# Substitutions in a nanobody designed against FlgB

The target was the flagellar basal body rod protein FlgB from a Bacillota bacterium.

Target sequence: MLGDNTLTILSKALDALSLRHEVIADNIANVNTPGFKAKYVRFEDELKAAASRGDLAAFRPVIEEDQLAVRADGNSVDIDLENARLAETSITYSAISQLVSSRFSLLKYVISEGRR

Starting nanobody, numbered sequentially along the chain: EVQLVESGGGLVQPGGSLRLSCAASGFISSDYKIAWFRQAPGKEREGVSGIWSSRNALYYADSVKGRFTISSDNAKNTVYLQMNSLRPEDTAVYYCARLNSSTRFTISASNAAYWGKGTLVTVSS

A model of the two together, with the target as the first chain:
């Protein structure tokens, strides 16, 4: 159904954003860990492409190493960048979560009309 | 007990392709972190690619991104590494490993709980 496909896209975006949030938090927790390489989750272009192909089941988020300057201790975490990304990720997650909630509320309303 | 068996290594020309397999034997878990590592002669073992089943997420090292694809067939308890556009610097013994649950998102040899015996990949003209 068309509504199911849209909800599937939003659900996969929430999963990928949740993963992104965890990866950013892991980077921040390792800001002082010698040799640690910061990572990031990129998914928006691939999710868009999978949706266009009708192949959402094949969509997988990918964890990548950032191409950031490496400090003397081998650590590549840029704490200001990570904090900015965390804020952006949190805002985007909240926005999509609200869209998902709105879709569920509409479905619940439609289903419950038959009981009255 | 967990055993991991790699296969699919061999000699291939630059630009060629190979598919490595990592078959798990013993018991099976639907929640796993499996990674491919490689070790070239005289070099340290490095992480190449990984799959986190619980997060449905993949990892690729920058040196192989776009050329290698990791996948799994849970019915066969097998993880695959499709290696395309192979280069001489990809020559190494390739190992699959099951990572500790505490690894989070880092692919490091120190976090591997179980190792396979390795399969040799030689890329040579």
């Amino acid at each position: 159904m068309l509504g199911d496909n849209t909800l599937t896209i939003l659900s996969k975006a929430l999963d990928a954003l949740s993963l992104r949030h965890e990866v950013i938090a892991d980077n921040i927790a390792n800001v002082n860990t010698p040799g640690f390489k910061a990572k990031y989750v990129r998914f928006e272009d691939e999710l868009k492409a999978a949706a266009s192909r009708g192949d959402l089941a094949a969509f997988r988020p990918v964890i990548e190493e950032d191409q950031l300057a490496v400090r003397a201790d081998g650590n590549s975490v840029d704490i200001d960048l990570e904090n900015a990304r965390l804020a952006e990720t949190s805002i985007t997650y909240s926005a999509i979560s609200q869209l998902v909630s709105s879709r569920f509320s509409l479905l619940k309303y439609v289903i419950s009309e038959g009981r009255r | 007990e967990v055993q991991l068996v790699e296969s699919g290594g061999g000699l291939v020309q630059p630009g060629g392709s190979l598919r490595l397999s990592c078959a798990a034997s013993g018991f099976i878990s639907s929640d796993y972190k499996i990674a491919w590592f490689r070790q070239a002669p005289g070099k340290e073992r490095e992480g190449v690619s990984g799959i986190w089943s619980s997060r449905n997420a993949l990892y690729y090292a920058d040196s192989v991104k776009g050329r290698f694809t990791i996948s799994s067939d849970n019915a066969k308890n097998t993880v695959y590494l499709q290696m395309n556009s192979l280069r001489p610097e990809d020559t190494a013994v390739y190992y699959c490993a099951r990572l500790n649950s505490s690894t989070r998102f880092t692919i490091s040899a120190s976090n591997a709980a179980y190792w396979g015996k390795g399969t040799l990949v030689t890329v040579s003209s």

All structures and outcomes described here were predicted computationally, and none has been tested experimentally.

## S29V and A57I

The candidate carrying S29V and A57I scored far below the baseline, the starting nanobody, and was discarded. Ser29 in CDR1 had made no lasting contact, while Ala57 in CDR2 had grazed the target's Leu19, Pro61 and Ile63. The new complex could not be modelled reliably. A branched isoleucine may have been too large for that space, although its effect was not separated from that of S29V.

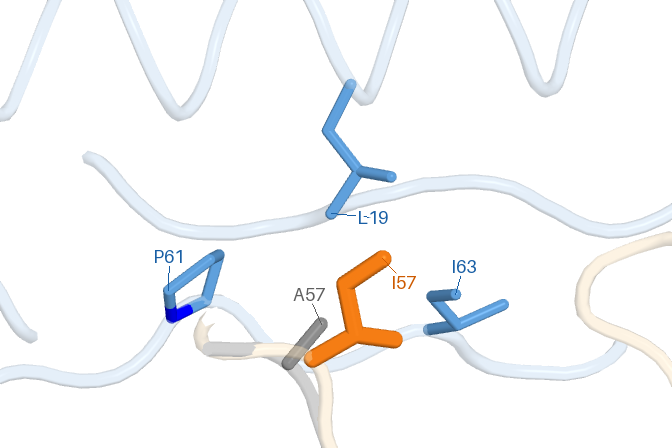
A57I is overlaid on the baseline pose, with the old side chain in gray, the new one in orange and target residues Leu19, Pro61 and Ile63 in blue. These views use one predicted model apiece and draw its polar contacts as dashes; some don't hold up in repeat predictions, and the text doesn't count them.

## N56K, L58I and Y59R

Together, N56K, L58I and Y59R in CDR2 were computed to be strongly unfavorable and were rejected. Asn56 had hydrogen-bonded to the target's Arg60, and Tyr59 to its Glu65. Between them, Leu58 had formed backbone hydrogen bonds with target Pro61 and Ile63. No dependable pose emerged. Lysine might have repelled Arg60, or the other changes might have disturbed the backbone pairing.

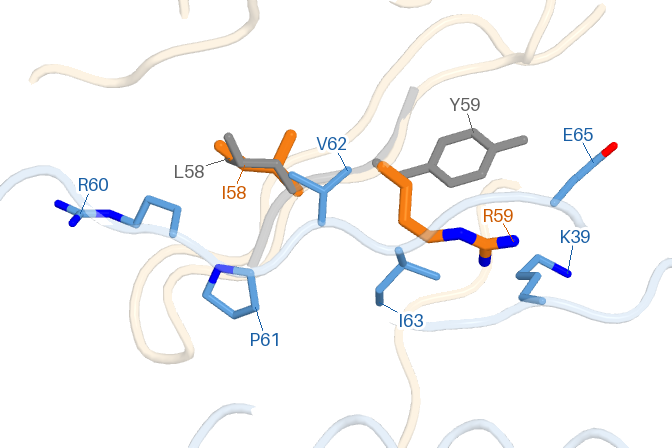
Y59R and L58I are superimposed on the baseline pose near target Lys39, Arg60, Pro61, Val62, Ile63 and Glu65.

## S108L

S108L scored about level with the baseline and was not adopted. Neither serine nor leucine at this CDR3 position held a contact with FlgB, so the added hydrophobic surface apparently had no target partner.

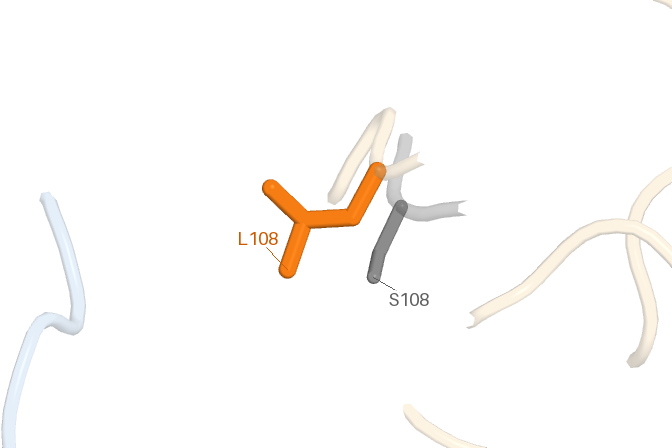
S108L is shown with no target residue near enough to draw.

## D31S, A57I and N100S

Combining D31S, A57I and N100S gave a candidate that scored far below the baseline and was set aside. Asp31 in CDR1 and Asn100 in CDR3 had lacked stable target contacts, leaving Ala57 as the only altered residue at the interface. The pose again became uncertain. This recurrence with different companions strengthened the suspicion that isoleucine crowded position 57, without proving it.

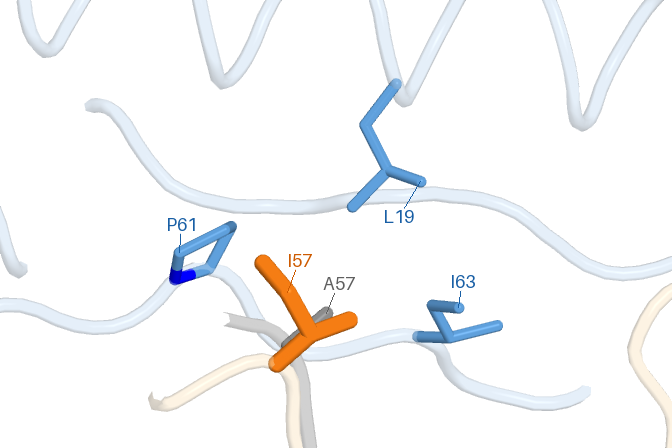
A57I is placed on the baseline pose beside target Leu19, Pro61 and Ile63.

## L58E and T106V

L58E with T106V was computed to be highly unfavorable, and the baseline stood. Leu58 had rested against the target's Arg60, while Thr106 in CDR3 had lightly touched target Phe36 and Lys39. Glutamate could in principle have paired with the arginine, but the model found no convincing arrangement. The loss of leucine's nonpolar surface or of threonine's hydroxyl may have contributed.

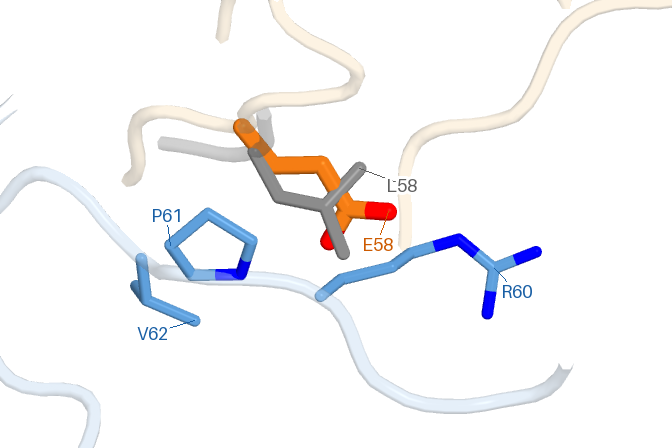
L58E is shown with target Arg60, Pro61 and Val62.

## A57W, F105V and T106Y

The candidate with A57W, F105V and T106Y scored far below the baseline and was dropped. Phe105 in CDR3 had bridged the target's helical Leu19, Glu22, Val23 and Asp26 and its strand residue Ile63. Valine probably could not span that surface, while tryptophan and tyrosine added bulk where small residues had only skimmed the target. Without a reliable pose, these explanations could not be distinguished.

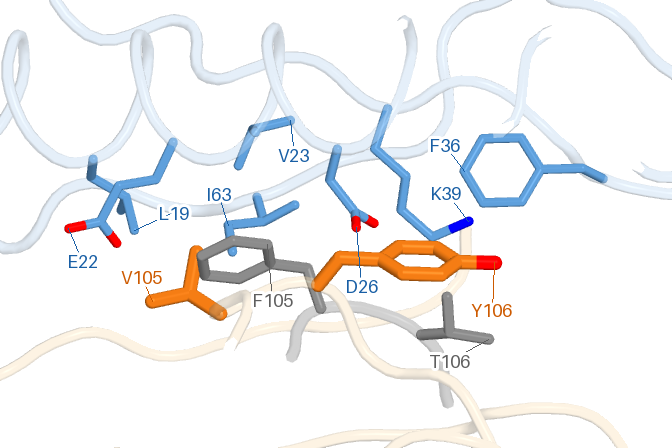
F105V and T106Y appear among target Leu19, Glu22, Val23, Asp26, Phe36, Lys39 and Ile63.

## S29I, N56H and Y59F

With S29I, N56H and Y59F, the candidate scored above the baseline and replaced it. His56 only brushed the target's Arg60 and Pro61, giving up asparagine's hydrogen bond. Phe59, lacking a hydroxyl, lost the bond to target Glu65 and lay against Lys39 and Ile63, whose aliphatic portions can accommodate an aromatic ring. The binder's Thr106 gained a hydrogen bond to Lys39, while Ile29 made no persistent contact. The two lost bonds thus appeared dispensable, although no single substitution could be credited.

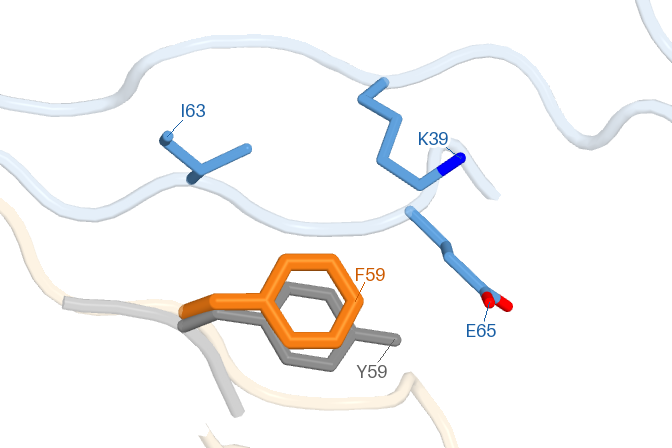
Y59F is shown beside target Lys39, Ile63 and Glu65.

## R55E and N100S

R55E and N100S were jointly computed to be unfavorable and were not kept. In CDR2, Arg55 had lain against the target's Leu19 and formed a salt bridge with its Glu22. Glu55 preserved the leucine contact but lost the bridge, and position 100 remained out of contact. Losing the charge pair without a replacement was a plausible cause in this background.

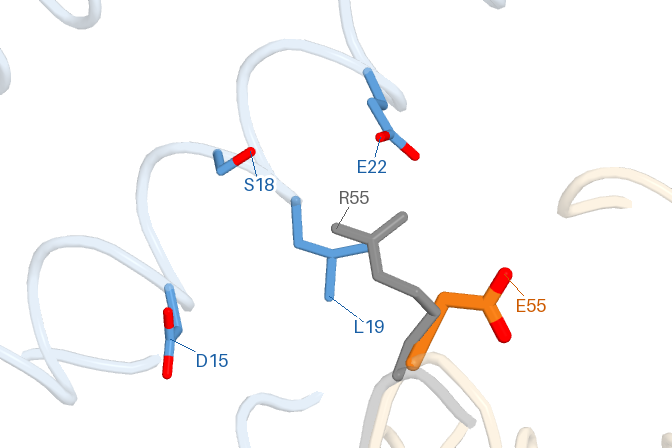
R55E is shown near target Asp15, Ser18, Leu19 and Glu22.

## R55S and R104S

The pair R55S and R104S scored below the baseline, which was retained. Serine removed both the bridge from Arg55 to target Glu22 and that from CDR3's Arg104 to target Asp26. The short side chains barely reached Leu19 and Asp26, respectively. The binder's Ala57 settled against Leu19, but this apparently did not compensate for leaving the acidic helix without a positive partner.

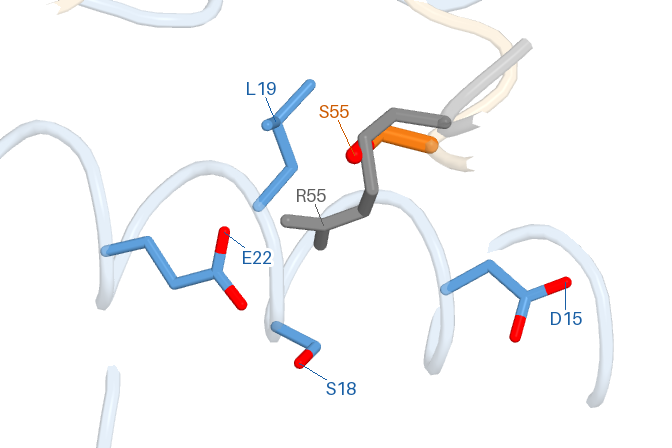
R55S is shown with target Asp15, Ser18, Leu19 and Glu22.

## F59S, R104K and F105Y

A candidate bearing F59S, R104K and F105Y scored far below the baseline and went no further. Its placement on FlgB was unresolved. Serine removed the ring that had met target Lys39 and Ile63, lysine changed the reach of the charge facing Asp26, and tyrosine brought a hydroxyl toward a partly hydrophobic surface. Any of these could have been responsible.

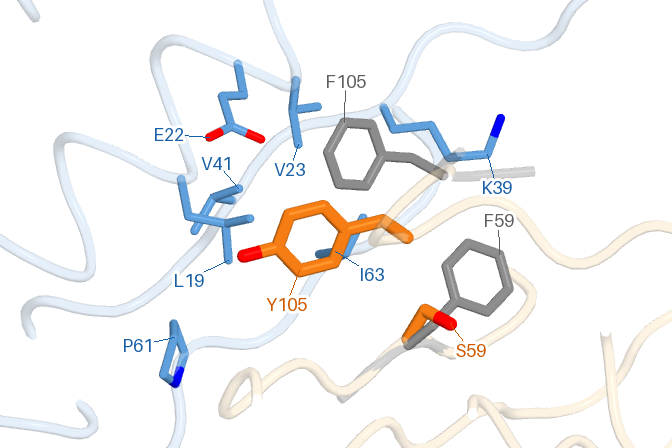
F105Y and F59S are overlaid on the baseline pose with target Leu19, Glu22, Val23, Lys39, Val41, Pro61 and Ile63.

## R55P, L58F and F59H

R55P, L58F and F59H were computed to be strongly unfavorable as a group and were discarded. Proline removed the salt bridge to target Glu22 and constrained the CDR2 backbone. Phenylalanine enlarged the residue that had paired with target Pro61 and Ile63, and histidine made the neighboring ring more polar. No trustworthy pose was available to show which mattered.

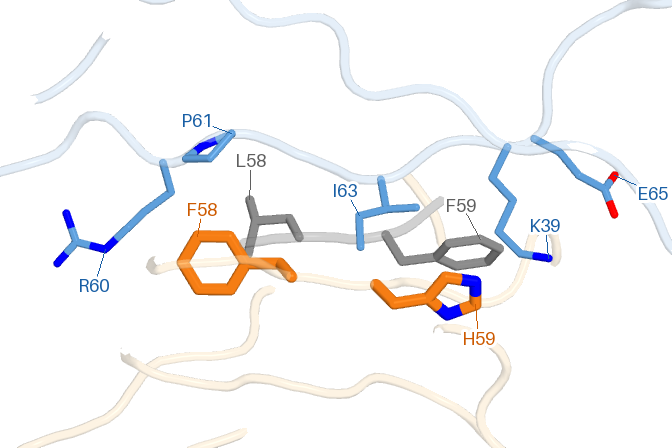
L58F and F59H are shown near target Lys39, Arg60, Pro61, Ile63 and Glu65.

## W52I, R55E and A113E

The combination of W52I, R55E and A113E scored above the baseline and was carried forward. In CDR2, Ile52 lightly contacted target Ile63, where tryptophan had made no stable contact, and Ala57 came to rest on target Pro61. Glu113 in CDR3, like the alanine before it, did not engage FlgB.

Glu55 kept the Leu19 contact but sat near the like-charged target Glu22. The binder's Arg104 switched its salt bridge from Asp26 to Glu22, and Thr106 lost its hydrogen bond to Lys39. Because R55E had earlier been part of an unfavorable candidate, its effect may have depended on context, with Arg104 here supplying the partner that Glu22 had lost.

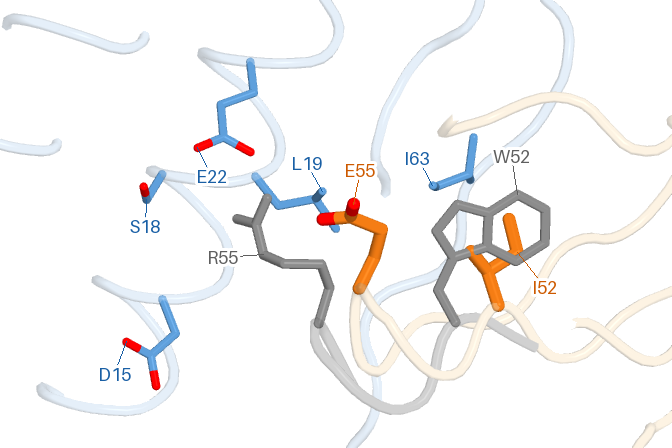
R55E and W52I appear with target Asp15, Ser18, Leu19, Glu22 and Ile63.

## I28T and S108L

I28T with S108L was computed to be favorable and became the baseline. Neither position 28 in CDR1 nor position 108 held a target contact before or after, so the interface did not explain the gain. S108L alone had been neutral, which suggested a role for I28T, but the background had since changed.

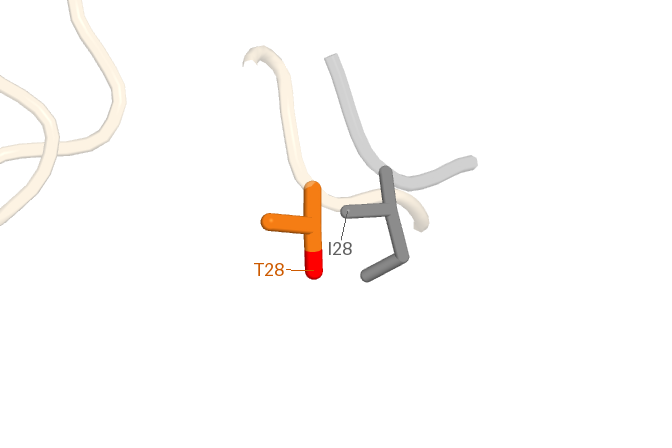
I28T is shown without target residues, none being close enough.

## L58F and F105Y

Introducing L58F and F105Y produced a candidate that scored far below the baseline and was rejected. Leu58 had maintained the backbone pairing, and Phe105 by then touched target Lys39 as well as the helix and Ile63. The model could no longer place the nanobody with confidence. Both substitutions enlarged central side chains, perhaps beyond the available room, but neither was tested alone.

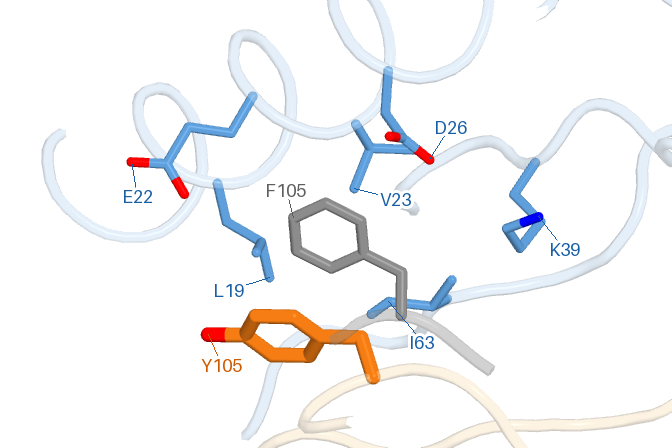
F105Y is superimposed on the baseline pose among target Leu19, Glu22, Val23, Asp26, Lys39 and Ile63.

## N111D

N111D alone scored above the baseline and was adopted. The gain belonged to this CDR3 substitution, which added a negative charge with little change in shape. Neither residue made a sustained contact with FlgB, however, so the contacts left the result unexplained.

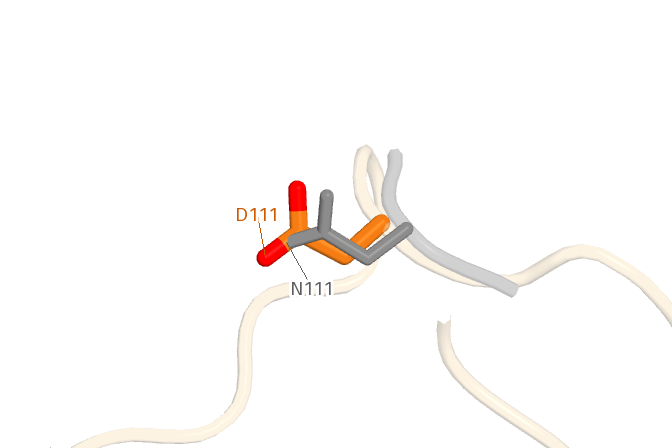
N111D is shown with no target residue within drawing range.

## S53N and T103A

S53N in CDR2 and T103A in CDR3 were together computed to be favorable and were retained. Neither position engaged the target before or after. In the binder's framework, Tyr60 gained contact with target Glu64, while Asp62 lost its hydrogen bond to target Gln67 and Lys65 lost contact with the same residue. These shifts suggested an indirect adjustment but did not clearly account for the improvement.

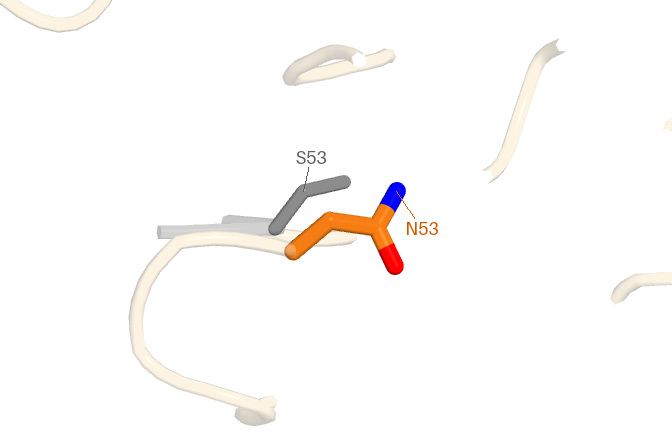
S53N is shown with no target residue close enough to include.

## The resulting design

This last candidate was the best overall, scoring far above the starting nanobody with a confidently predicted interface. It carried I28T, S29I, W52I, S53N, R55E, N56H, Y59F, T103A, S108L, N111D and A113E.

Final sequence: EVQLVESGGGLVQPGGSLRLSCAASGFTISDYKIAWFRQAPGKEREGVSGIINSEHALFYADSVKGRFTISSDNAKNTVYLQMNSLRPEDTAVYYCARLNSSARFTILASDAEYWGKGTLVTVSS

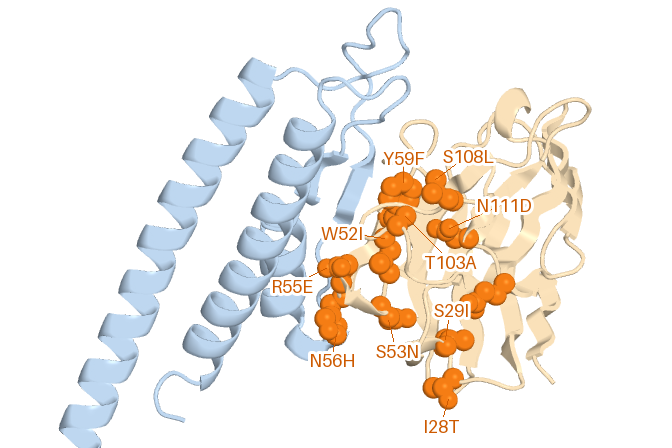
The final complex is shown with the target in pale blue, the binder in pale orange and side chains that differ from the start as orange spheres.

## What the predictions favored against FlgB

The predictions favored a binder that paired its backbone with the target segment from Pro61 to Glu65, here through Leu58 and Tyr60, with framework Asp62 and Lys65 extending the contact. The preferred side chains were a small Ala57 against target Pro61 and Ile63, Leu58 against Arg60 and Val62, and an aromatic Phe59 against Ile63 and Glu65. His56 lay against Arg60 without needing the original hydrogen bond.

On the target helix, the predictions favored a nonpolar ring, Phe105, covering Leu19, Glu22, Val23 and Asp26 and reaching Lys39 and Ile63, with a small Thr106 beside Lys39. They also favored a positive partner for Glu22, supplied first by Arg55 and later by Arg104.

The changes to avoid were added bulk at position 57, replacement of Leu58 or Phe105, and removal of both arginines facing the helix. Every candidate that altered position 57, 58 or 105 scored far below its baseline, although each carried other substitutions, so these cautions remained inferences.